Interviewer: The target is a bacterial thioredoxin-dependent peroxiredoxin.

Its sequence: MTIEVGKPAPDFVLNDQHDKPRSLKEFRGKDVIIYFYPKDNTLGCTRQACSFRNIWEEIIATGAVVIGVSPDNPKSHTQFIDKHELPFDLLCDPDMSMMSKYGAYGEKMLYGVKRLGVIRSTVWIGPDGNVVKHWKKVKVNVKSDHPEHVLKALAGK

The starting minibinder: DIDFEDVLNIYDDMKDLITSPEEKRRILRVFRRAMRRYGLEAELEAEYRAARASGDLDELAEKLFRRIEQQ

Designer: All structures and binding effects here are computed predictions, with nothing measured in a lab.

Interviewer: The first round gives the binder glutamate in place of Ile10 and phenylalanine in place of Ile27. What happens?

Designer: The pair is predicted to be beneficial and enters the working design. Both isoleucines lie against the target's Leu110. Glu10, in the first helix, keeps that contact and adds a salt bridge to the target's Lys108, which the binder's Asp13 gives up while gaining a hydrogen bond to the target's Thr42. Phe27, in the second helix, only grazes Leu110. Glutamate plausibly suits a spot with both a hydrophobic and a positive neighbor, but neither swap can take the credit alone.

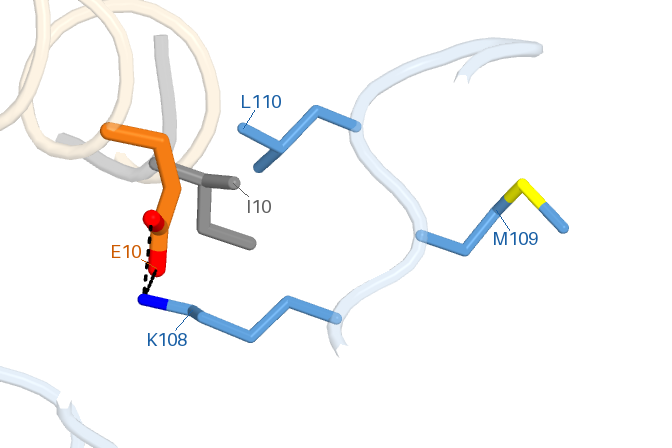
Glutamate in place of Ile10 near the target's Lys108 and Leu110, with the old side chain gray, the new one orange and target residues blue. Here and below, any dashes link polar atoms that lie close in one sampled model; the text follows the consensus of the predictions, so the two can differ.

Interviewer: How about aspartate in place of Leu17, in the first helix?

Designer: It is predicted to be neutral, so Leu17 stays. Both residues hydrogen-bond to the target's Arg115 through their backbone, and the new negative charge forms no salt bridge. Elsewhere, the binder's Glu5 loses its bridge to the target's Arg47.

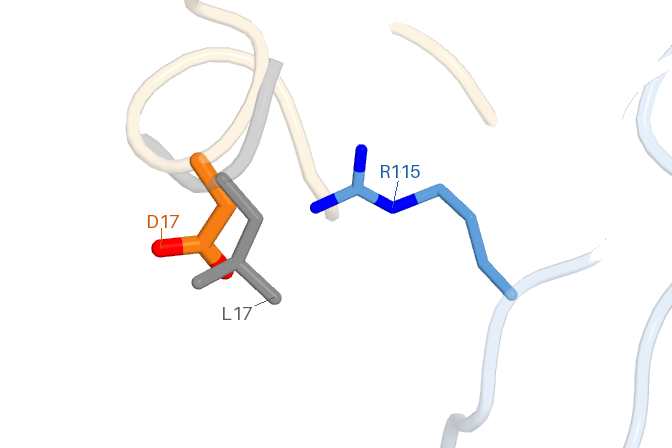
Aspartate in place of Leu17, with the target's Arg115.

Interviewer: And lysine in place of Arg26, in the second helix?

Designer: The prediction is neutral, and the working design keeps arginine. Arg26 merely brushes the target's Tyr111, Gly112 and Val113. Lysine, also long and positive, settles against the latter two and hydrogen-bonds to the Gly112 backbone, but the closer fit brings no clear gain.

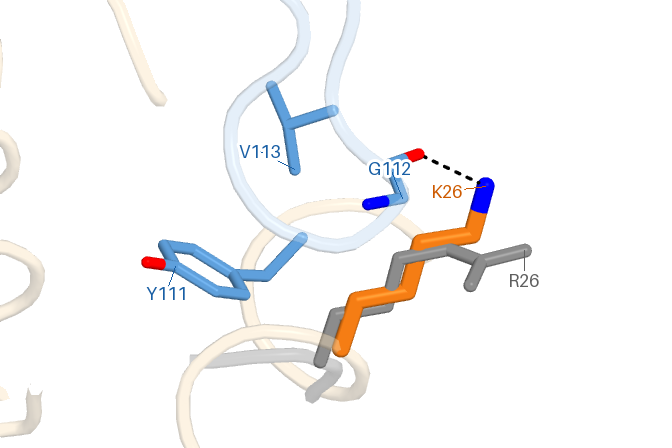
Lysine in place of Arg26, beside the target's Tyr111, Gly112 and Val113.

Interviewer: What does asparagine in place of Glu5 do?

Designer: That swap is predicted to be deleterious and is dropped. Glu5, early in the first helix, bridges to the target's Arg47, rests against its Asn141 and Val142, and hydrogen-bonds to the Val142 backbone. Asparagine, shorter and uncharged, makes only glancing contact. The binder's Asp3 also loses its hydrogen bond to Asn141, suggesting that this whole end loosens.

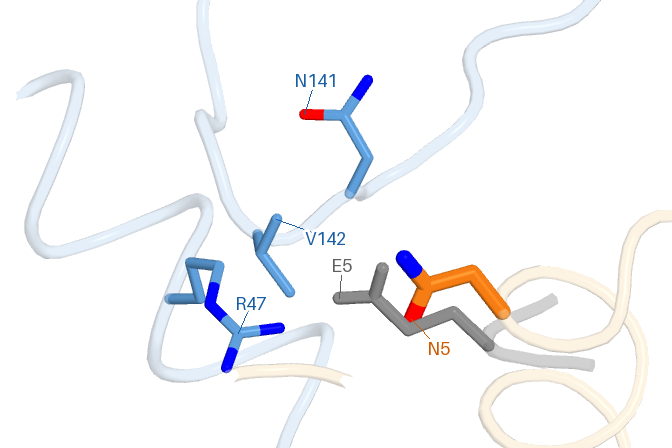
Asparagine in place of Glu5, with the target's Arg47, Asn141 and Val142.

Interviewer: Suppose there is leucine in place of Arg26.

Designer: It comes out neutral in the predictions and is not kept. Leucine makes a hydrophobic contact with the target's Val113, where arginine hardly reaches. The position appears not to need its positive charge.

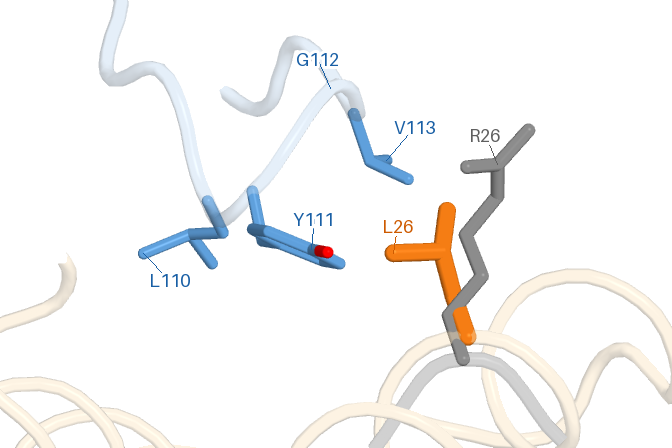
Leucine in place of Arg26, near the target's Leu110 through Val113.

Interviewer: In the fourth helix, what about leucine in place of Phe65?

Designer: This is predicted to be beneficial, and Leu65 joins the working design. Phenylalanine leans on the target's Leu43 and Arg47, while leucine touches only Leu43. The bridge from the binder's Glu5 to Arg47 also disappears. Perhaps the smaller hydrophobic side chain fits more easily, but the contacts don't explain the gain.

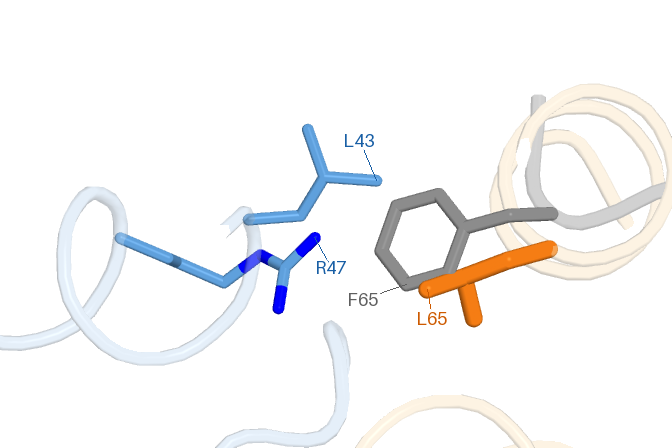
Leucine in place of Phe65, with the target's Leu43 and Arg47.

Interviewer: With Leu65 present, how does aspartate in place of Leu17 fare?

Designer: Now it is predicted to be beneficial, and it is carried forward. The backbone hydrogen bond to the target's Arg115 survives, though leucine's packing against that residue goes. Further away, the binder's Ile2 meets the target's Tyr111, and Asp6 gains contact with the target's Lys139 and a backbone hydrogen bond to its Asn141, while Leu65 eases off the target's Leu43. A small shift in seating may be responsible. A swap's predicted value can depend on the rest of the binder.

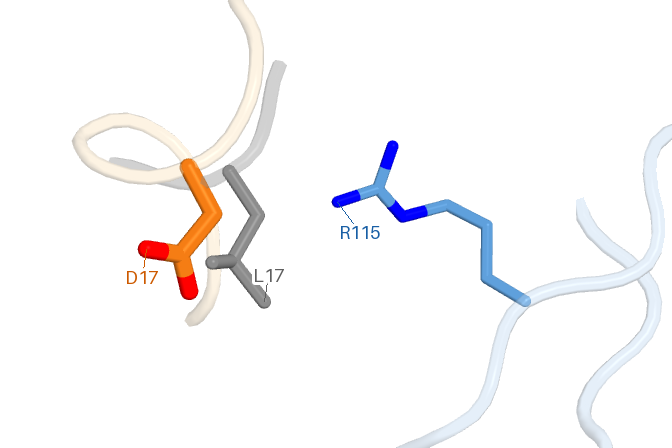
Aspartate in place of Leu17, shown against the target's Arg115.

Interviewer: Take tyrosine in place of Ile2 together with tyrosine in place of Asp17.

Designer: Together they are predicted to be strongly deleterious, so both are discarded. Tyr2, in the opening loop, still lies against the target's Tyr111, and Tyr17 keeps the backbone bond to its Arg115. The salt bridge to the target's Lys139 passes from the binder's Asp3 to Asp6. These modest changes explain little of the drop, and either bulky ring could be responsible.

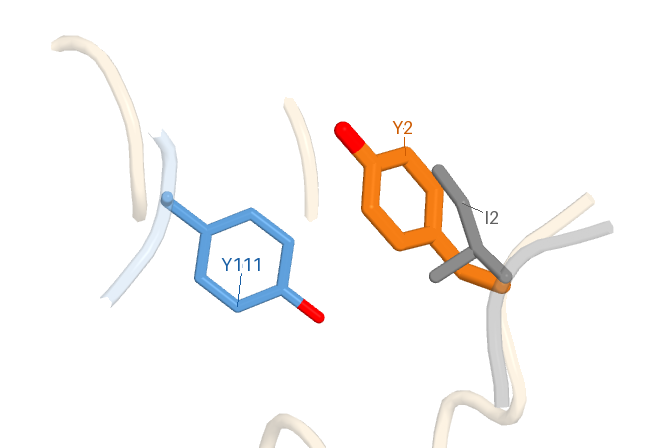
Tyrosine in place of Ile2, beside the target's Tyr111.

Interviewer: What comes of isoleucine in place of Glu5?

Designer: A strongly deleterious effect is predicted, and Glu5 stays. Isoleucine still touches the target's Asn141, but its hydrocarbon side chain cannot replace glutamate's hydrogen bond to the Val142 backbone. The binder's Asp6 loses its backbone bond to Asn141 too. Asparagine also lacks the Val142 bond, so both reach and polarity probably matter.

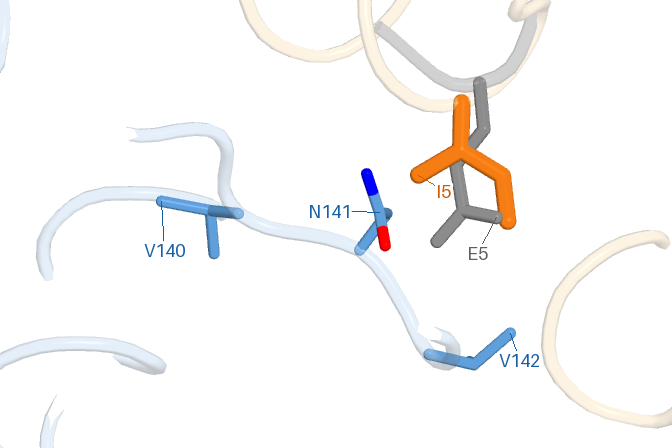
Isoleucine in place of Glu5, with the target's Val140, Asn141 and Val142.

Interviewer: And alanine in place of Val30, in the second helix?

Designer: Neutral is the prediction, so valine remains. Both sit against the target's Tyr111, and a single methyl group seems enough for that contact.

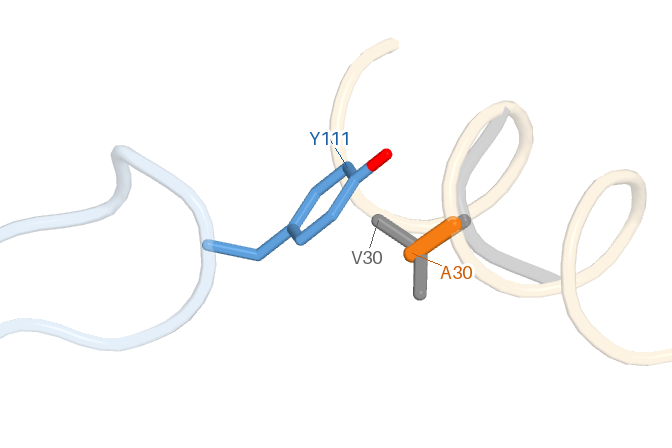
Alanine in place of Val30, next to the target's Tyr111.

Interviewer: Does asparagine in place of Asp6 change anything?

Designer: It is predicted to be neutral and is left out. The similarly sized amide preserves the first helix's contact with the target's Lys139 and the backbone hydrogen bond to its Asn141. Neither interaction seems to require a charge at this position.

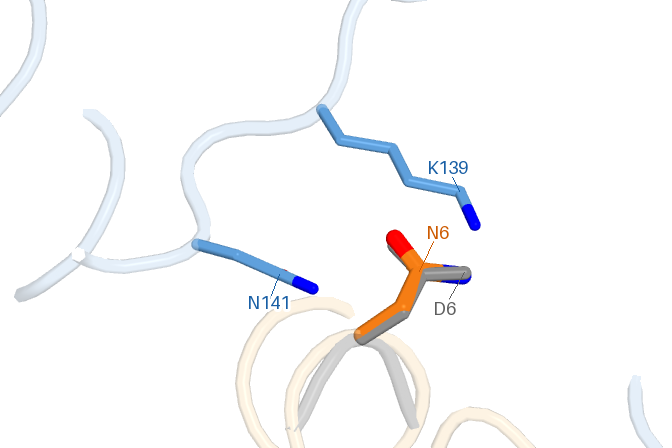
Asparagine in place of Asp6, with the target's Lys139 and Asn141.

Interviewer: How does tyrosine in place of Glu10 turn out?

Designer: The swap is predicted to be strongly deleterious, and glutamate is retained. Tyrosine loses the salt bridge to the target's Lys108 and scarcely meets its Leu110. The binder shifts on the target, breaking the links from Asp3 to the target's Lys139 and Asn141, and from Glu5 to its Val142 backbone. Glu10 probably helps position the first helix in a way a large uncharged ring cannot.

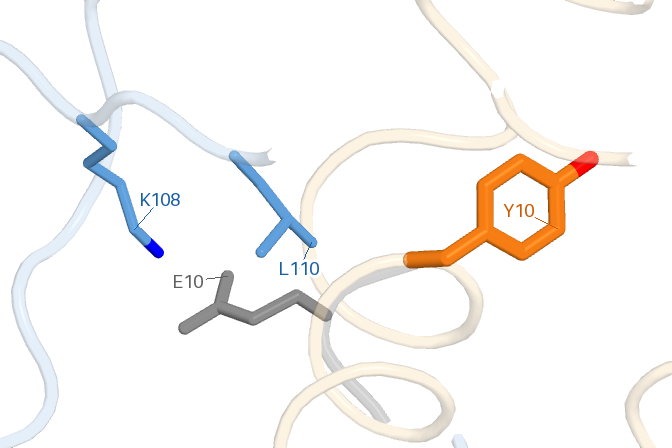
Tyrosine in place of Glu10, near the target's Lys108 and Leu110.

Interviewer: What about phenylalanine in place of Arg26, with alanine in place of Leu65?

Designer: That combination is predicted to be deleterious, and neither is adopted. Arginine by now rests on the target's Val113. Phenylalanine also covers its Leu110 and Tyr111, but the binder's Val30 loses contact with Tyr111. Ala65 has no lasting target contact, where leucine at least skims the target's Leu43. The ring may crowd its neighbors, or alanine may be too small, and this round cannot separate the two.

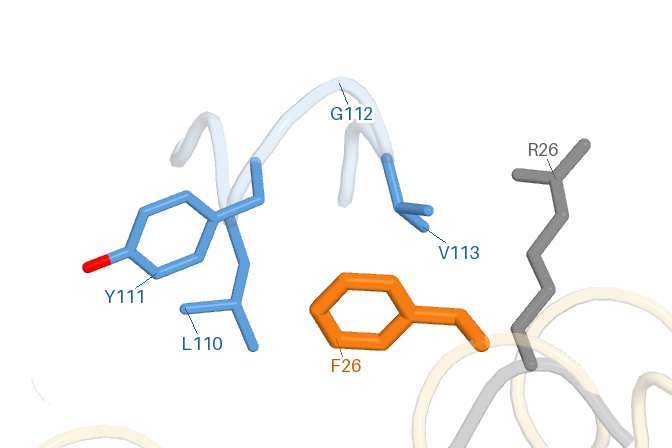
Phenylalanine in place of Arg26, with the target's Leu110 through Val113.

Interviewer: In the first helix, consider methionine in place of Asn9 and phenylalanine in place of Met14.

Designer: The predicted effect is strongly deleterious, so the working design stands. Met9 keeps asparagine's contact with the target's Val140 and adds its Leu43. Phe14 abandons methionine's partner, the target's Leu110, for Pro38, Lys108 and Gly117. The binder's Asp6 loses its backbone bond to the target's Asn141. The added bulk may unseat the helix despite the new contacts, though the blame cannot be assigned to either swap.

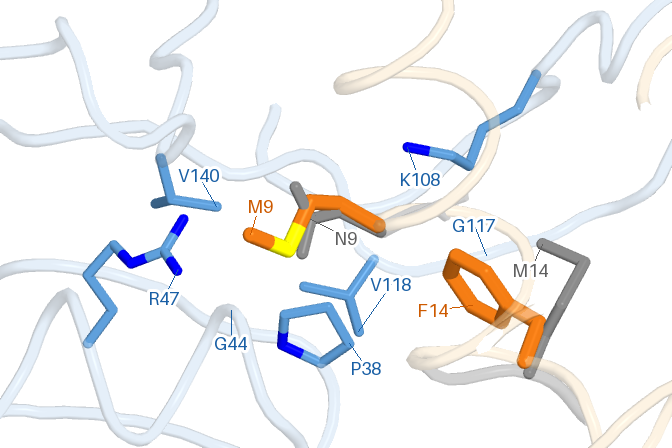
Phenylalanine in place of Met14 and methionine in place of Asn9, with target residues including Pro38, Lys108, Gly117 and Val140.

Interviewer: And proline in place of Glu5?

Designer: Proline is predicted to be strongly deleterious and is set aside. It loses the hydrogen bond to the target's Val142 and hardly touches its Asn141. The binder's Asp3 and Asp6 both lose their bonds to Asn141. Proline may distort the helix, but the missing Val142 bond is common to all three replacements.

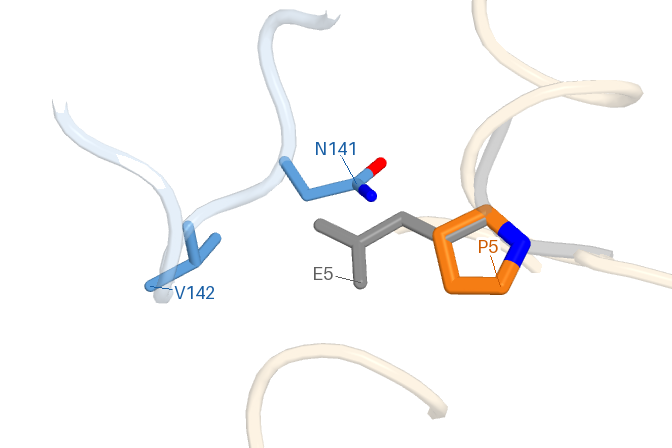
Proline in place of Glu5, beside the target's Asn141 and Val142.

Interviewer: What happens with glutamine in place of Glu23 and isoleucine in place of Val30?

Designer: These second-helix swaps are predicted to be deleterious together, and neither is kept. Uncharged glutamine trades the salt bridge with the target's Arg115 for contact with its Val113. Ile30 still meets the target's Tyr111, but the binder's Ile2 no longer does, and Asp17 loses its backbone bond to Arg115. Either the lost charge or the extra bulk could matter.

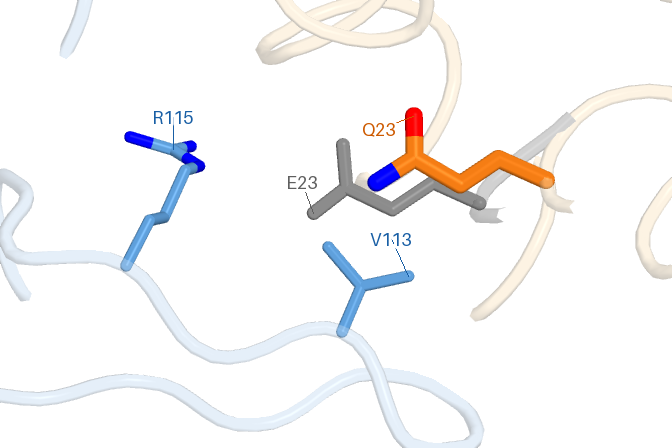
Glutamine in place of Glu23, with the target's Val113 and Arg115.

Interviewer: How about serine in place of Asp12 and glutamate in place of Asp17?

Designer: The two are predicted to be strongly deleterious, so both aspartates stay. Asp12, in the first helix, nestles against the target's Leu43 and hydrogen-bonds to its backbone, while the shorter serine only brushes Thr42 and Leu43. Glu17 retains the backbone bond to the target's Arg115. The lost Leu43 bond is the visible suspect, but the longer side chain at 17 may contribute.

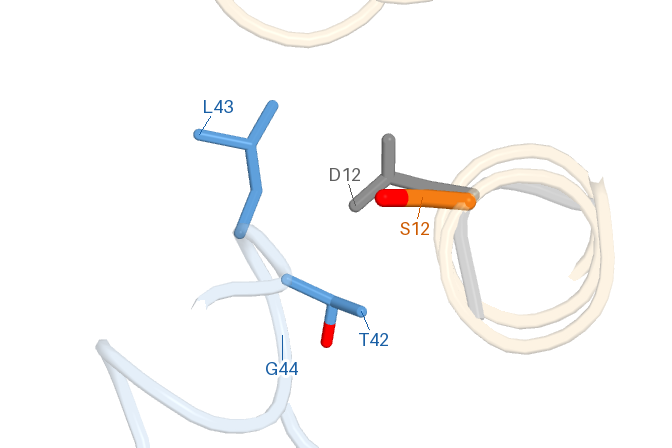
Serine in place of Asp12, near the target's Thr42, Leu43 and Gly44.

Interviewer: And leucine in place of Glu23?

Designer: It is predicted to be neutral, leaving Glu23 in place. Leucine gives up the salt bridge and lies against the target's Val113 and Arg115, while the binder's Asp17 loses its backbone bond. Hydrophobic contact may compensate, so losing these two links need not explain the earlier result with glutamine and isoleucine.

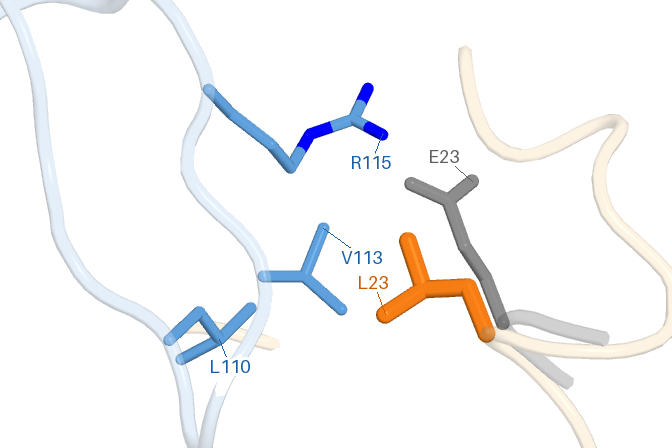
Leucine in place of Glu23, with the target's Leu110, Val113 and Arg115.

Interviewer: Which design is best overall?

Designer: The one carrying Glu10, Asp17, Phe27 and Leu65. It is predicted to be far better than the start, with a confidently modelled interface.

Its sequence: DIDFEDVLNEYDDMKDDITSPEEKRRFLRVFRRAMRRYGLEAELEAEYRAARASGDLDELAEKLLRRIEQQ

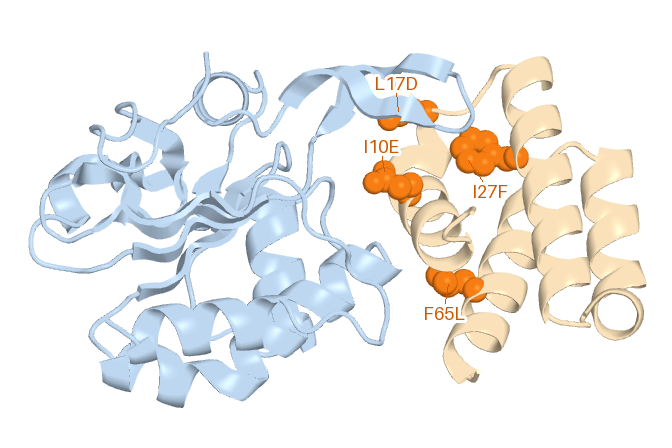
The final complex, with the target pale blue, the binder pale orange and the side chains that differ from the start as orange spheres.

Interviewer: What does this target want from a binder?

Designer: The predictions favor an acidic first helix laid along the target's loops and strands. The clearest preferences are for Glu5, reaching the target's Val142 backbone, and Glu10, pairing with its Lys108 beside Leu110. The binder's Asp12 at the target's Leu43 and Met14 at its Leu110 look worth keeping, though they are changed only in pairs. Asp3, Asp13, Asp16 and Glu69 add modelled salt bridges to the target's Lys139, Arg120, Lys39 and Arg47 respectively, and are never varied.

Leucine is favored over phenylalanine at binder position 65 and, in that setting, aspartate over leucine at 17. There is room for asparagine at 6, leucine at 23, lysine or leucine at 26 and alanine at 30. The predictions argue against asparagine, isoleucine or proline at 5, against tyrosine at 10 and, more tentatively, against adding bulky rings at 2, 14, 17 or 26 simply to make more contact.